Designing a helical minibinder against a Chloroflexota response regulator

A surface that mixes leucines, aspartates and exposed backbone poses a chemical problem: a binder must cover the nonpolar parts without stripping water from polar groups and leaving them unpaired. Here that surface belonged to a response regulator from an unclassified Chloroflexota bacterium, and the binder had 67 residues.

Target: MGARHVPLHALHERAGLPPSSGSPFRRVKRVLVAEDDPDTATAIKEALEEHLPITVDHVTNGALVLDHISALETDPDLVILDVSMPGLNGIDVFDLLRASASFIHVPVLFLTATPDRAEQASARFGTSSVMAKPFDCDALVRRVDDLLARATRVA

Starting binder: MKKSEWEELLLRLLRFVAKNGGNPEFIKSVIRILKRFAEENRDDEDLTELFEAFYEIFKELLKRKLQ

The site comprised a target helix bearing A63 to S70, another bearing D92 to A99, and loops at P86 to N89 and S100 to F103. All structures and outcomes were computed by structure prediction, with nothing measured in an assay. Each mutant of the binder was made from and compared with the template, the best design so far.

1. The F16I mutant was predicted to bind as strongly as the template. In the binder's first helix, F16 had packed on target L66 and F103. Isoleucine kept L66 and traded F103 for D67, while binder E25 reached target A99. The aromatic ring seemed dispensable in this setting, but the template stayed unchanged.

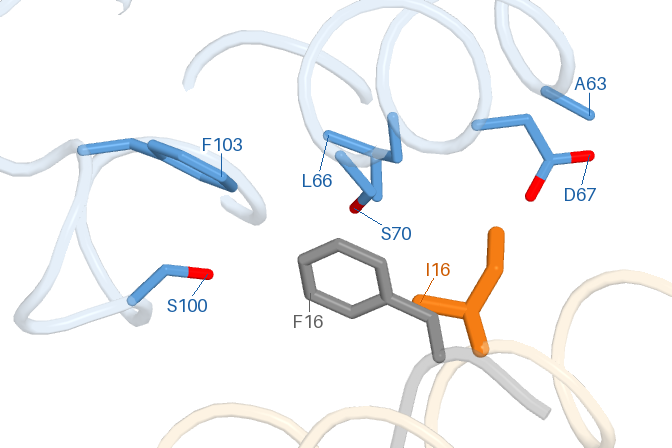
F16I near target L66, D67 and F103, with the old side chain gray, the new one orange and target residues blue. These views use one predicted model apiece and draw its polar contacts as dashes; some don't hold up in repeat predictions, and the text doesn't count them.

2. R12I+F37W was modelled and appeared to leave binding unaffected. In the first helix, I12 gave up arginine's salt bridge to target D67, which binder R15 took over. In the second, W37 added a hydrogen bond to the backbone of target G87 and contact with L88, while binder L9 lost L88. The pair was not kept.

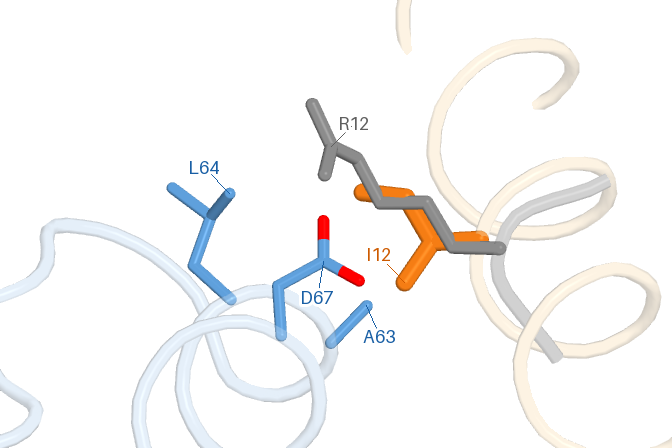
R12I beside target A63, L64 and D67.

3. With K19N+N23V, predicted binding held steady. Binder position 19 had no stable contact with either side chain. In the loop between the helices, valine lost N23's hydrogen bond to the backbone of target A99 and only grazed that residue, suggesting that the bond mattered little. Neither substitution was retained.

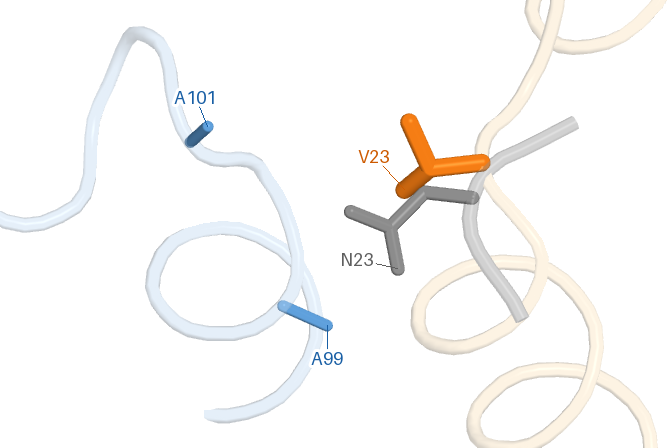
N23V beside target A99 and A101.

4. The L9I+F37Y mutant was expected to bind about as well as the template, which remained. In the first helix, I9 exchanged target G87 for A63 and kept L88. Y37 hydrogen-bonded to target D92 and the backbone of G87 and N89, but binder I33 lost L88. The new bonds may only have repaid the cost of removing water from these groups.

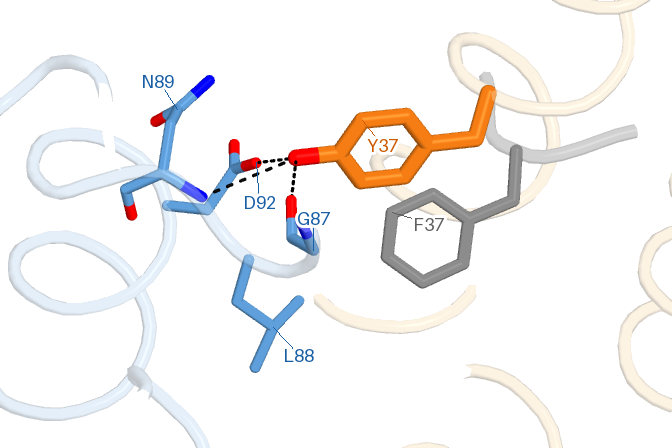
F37Y among target G87, L88, N89 and D92.

5. R12I alone was modelled and appeared to enhance binding, becoming the template. Isoleucine packed on target A63, L64 and D67, binder R15 assumed the salt bridge to D67, and binder K19 bonded to the backbone of target S70. A compact nonpolar group probably suited this patch, with a neighbour supplying the charge. In hindsight, F37W seemed to have cancelled this gain in mutant 2.

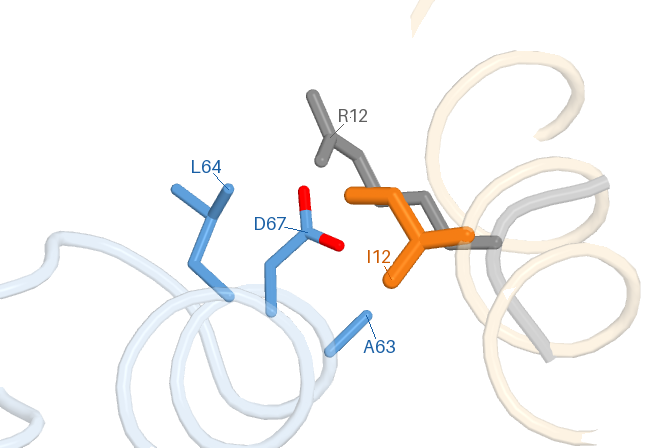
R12I against target A63, L64 and D67.

6. With I33N, predicted binding weakened sharply, and the mutant was dropped. From the second helix, I33 had covered target L88, D92 and L96, whereas asparagine reached only L88. Placing an amide among leucines probably sacrificed hydrophobic burial while offering the polar group no partner.

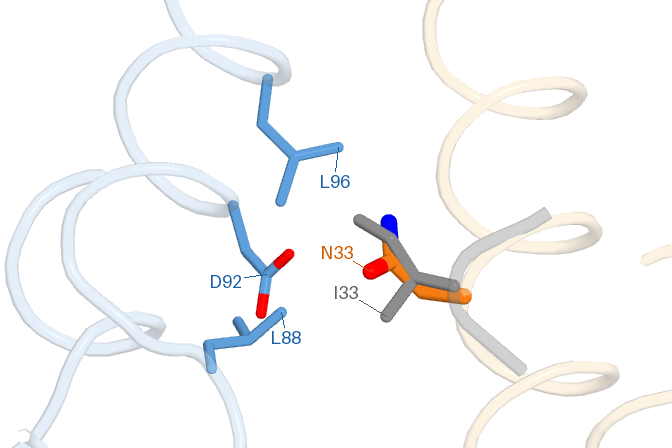
I33N facing target L88, D92 and L96.

7. The S29H+R36Y mutant was predicted to bind far less strongly than the template and was discarded. In the second helix, H29 packed on target D95 and L96, which serine had only brushed. Y36 lost arginine's salt bridge to target D92 and found no lasting replacement. Either the missing charge or histidine's bulk could have been responsible.

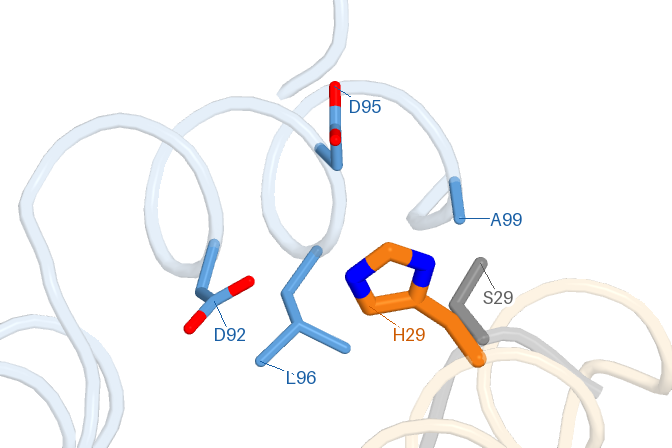
S29H near target D92, D95, L96 and A99.

8. In the model, R15K appeared to leave binding unaffected. Lysine preserved the salt bridge from the first helix to target D67, suggesting that either positive side chain would serve. The template kept arginine.

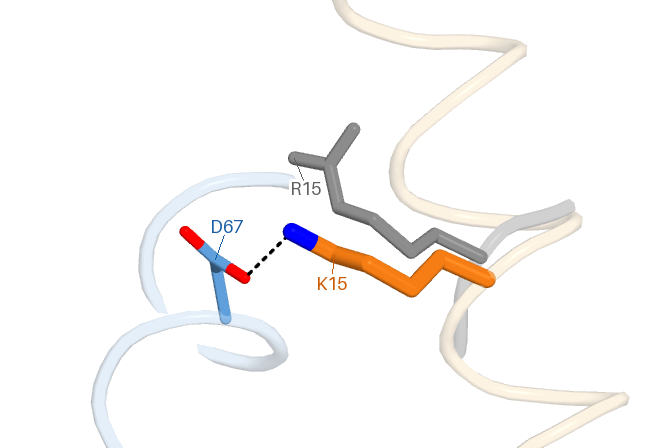
R15K opposite target D67.

9. With I12T, computed binding weakened, so isoleucine stayed. Threonine retained target A63 but lost L64 and D67, and binder K19 lost its bond to target S70. Both side chains are beta-branched, so isoleucine's advantage probably lay in its larger nonpolar surface.

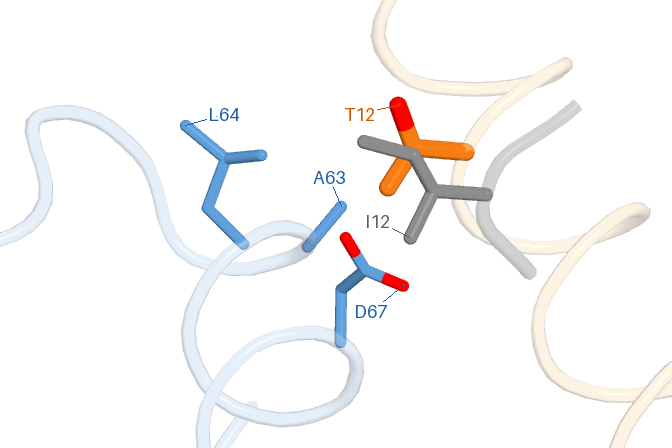
I12T beside target A63, L64 and D67.

10. The R15Y mutant was expected to bind less strongly than the template and was set aside. Tyrosine lost the salt bridge to target D67 and made no persistent contact. Binder I12 also lost D67, and binder K19 and N23 lost their backbone hydrogen bonds. Alongside R15K, this argued for positive charge here.

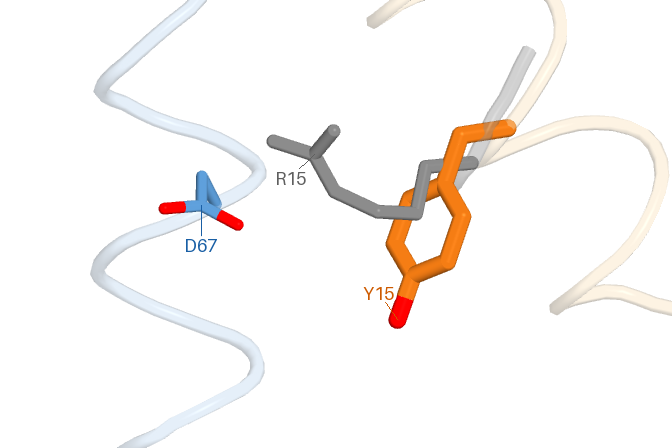
R15Y opposite target D67.

11. F16I+F37L was modelled and appeared to impair binding. I16 kept target L66 but lost F103, while L37 no longer held the G87 and L88 contacts of the phenylalanine ring. Since F16I had been neutral earlier, suspicion fell on F37L, although the template had changed in between. Both phenylalanines stayed.

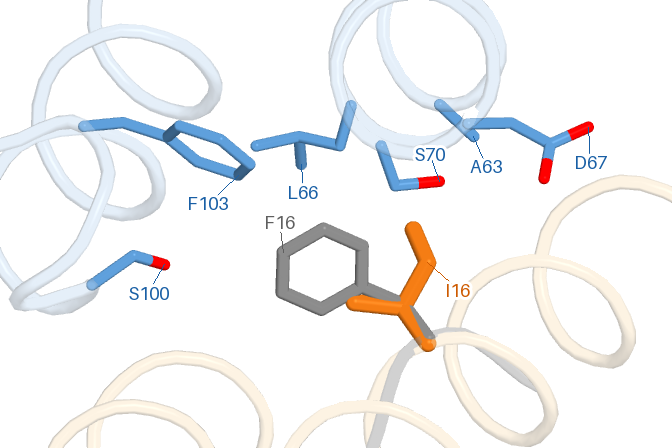
F16I near target L66, D67 and F103.

12. With L13K+F16I, predicted binding fell steeply, and the pair was rejected. No reliable bound arrangement emerged, so new contacts could not be read. In the first helix, L13 had lain in light contact with target L66, L88 and L96. Burying a charge there was a plausible cause, though L13K was not tested alone.

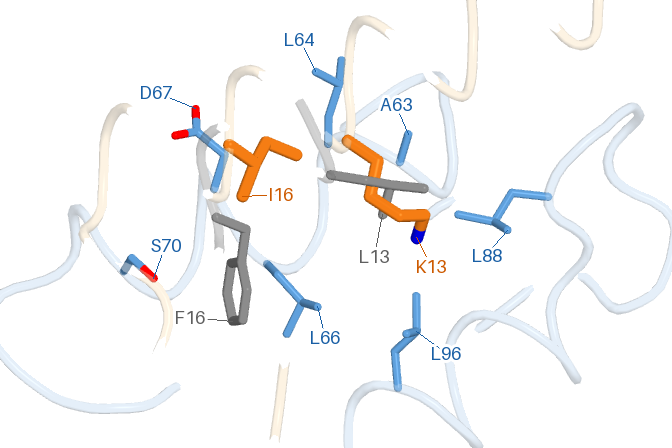
L13K+F16I near target L66, L88 and L96.

13. The N23I mutant was predicted to bind as strongly as the template, which was retained. Isoleucine exchanged the hydrogen bond to the backbone of target A99 for packing on S100 and A101. As in mutant 3, this loop position tolerated a nonpolar side chain.

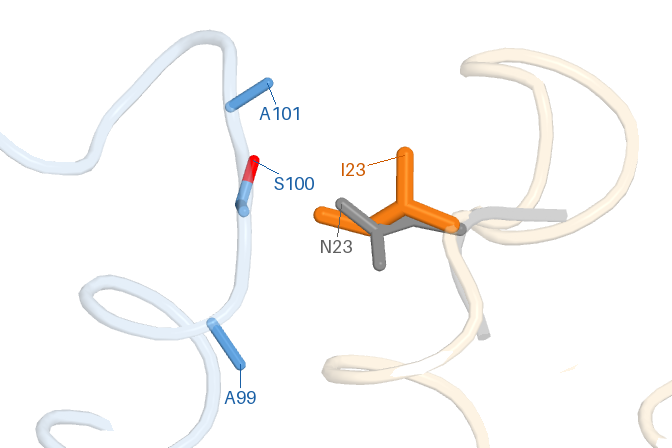
N23I beside target A99, S100 and A101.

14. Modelling L9M suggested no effect on binding. Methionine covered target A63, G87 and L88 just as leucine had, consistent with a position that accepted several nonpolar shapes. Leucine stayed.

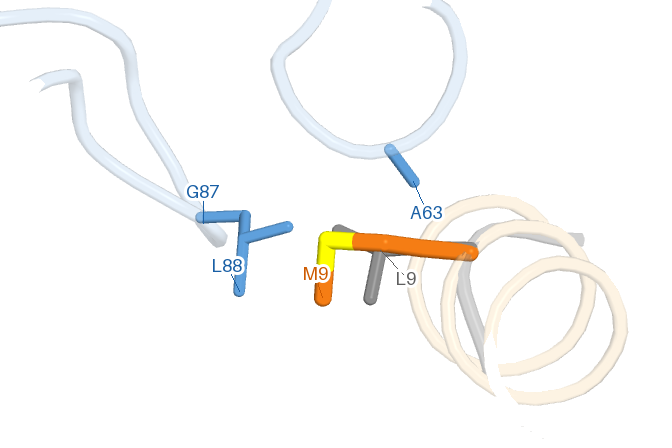
L9M against target A63, G87 and L88.

15. With L13F+F16W, expected binding weakened greatly, and neither substitution was kept. F13 packed more fully on target L66, L88 and L96, and W16 added target I69 and S70. However, binder M1 lost target P86 and G87, and binder L9 lost G87. The larger rings together may have levered the start of the binder off that loop.

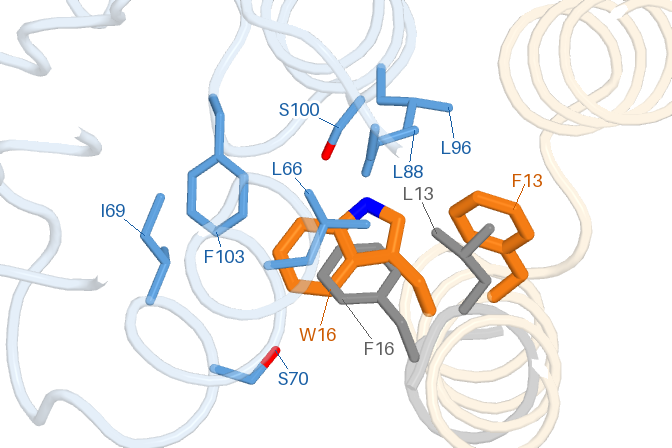
L13F+F16W among target L66, I69, S70, L88, L96 and F103.

16. The N20E+S29V mutant was predicted to bind more strongly than the template and replaced it. In the first helix, E20 traded asparagine's hydrogen bond to target S70 for bonds to S100 and the backbone of A101. V29 packed on target D95, L96 and A99, which serine had scarcely reached, and binder R32 gained a salt bridge to D95. Glutamate's reach and valine's compact nonpolar surface could both have helped, but neither was isolated.

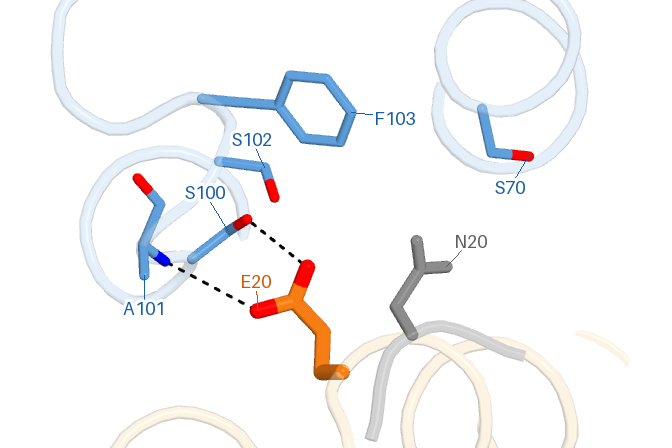
N20E near target S70, S100 and A101.

17. K19R was modelled and appeared to leave binding unaffected. Like lysine, arginine packed on and hydrogen-bonded to target S70, so its larger charged group offered no evident advantage. Lysine stayed.

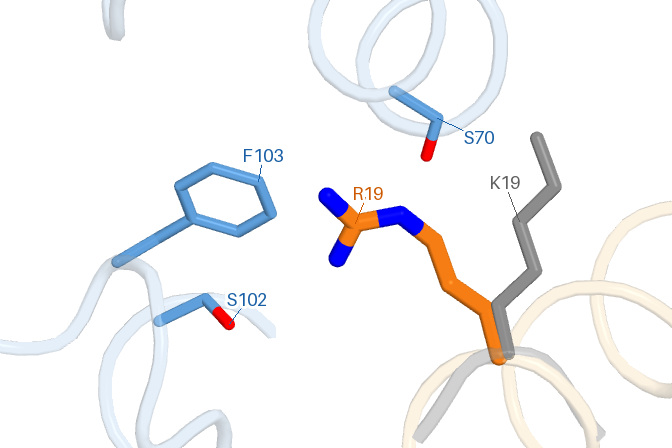
K19R near target S70, S102 and F103.

The best design was mutant 16, carrying R12I+N20E+S29V. It was predicted to bind better than the starting binder, with a confidently modelled interface.

Final binder: MKKSEWEELLLILLRFVAKEGGNPEFIKVVIRILKRFAEENRDDEDLTELFEAFYEIFKELLKRKLQ

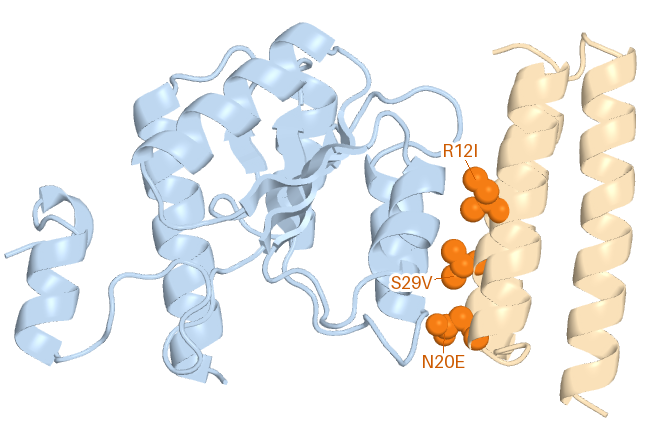
The final complex, with the target pale blue, the binder pale orange and side chains that differ from the start as orange spheres.

For this target, the predictions favored a closely fitted nonpolar centre. Binder I12 against target A63 and binder I33 against target L88 and L96 had the clearest support, with binder L13 and F16 near target L66 and an aromatic residue at binder 37 over the G87 loop. Around that centre, they favored arginine or lysine at binder 15 for target D67, and the best design also paired binder R32 and R36 with target D95 and D92. Binder E20 and V29, supported only as a pair, engaged the target from D95 to A101. Binder positions 9, 19 and 23 tolerated the alternatives tried.

The predictions disfavored small polar residues at binder 12 or 33 and loss of the charge at 15. Less certainly, because the substitutions came in pairs, they warned against a charge at 13, larger rings at 13 and 16 together, leucine at 37, and histidine at 29 with tyrosine at 36.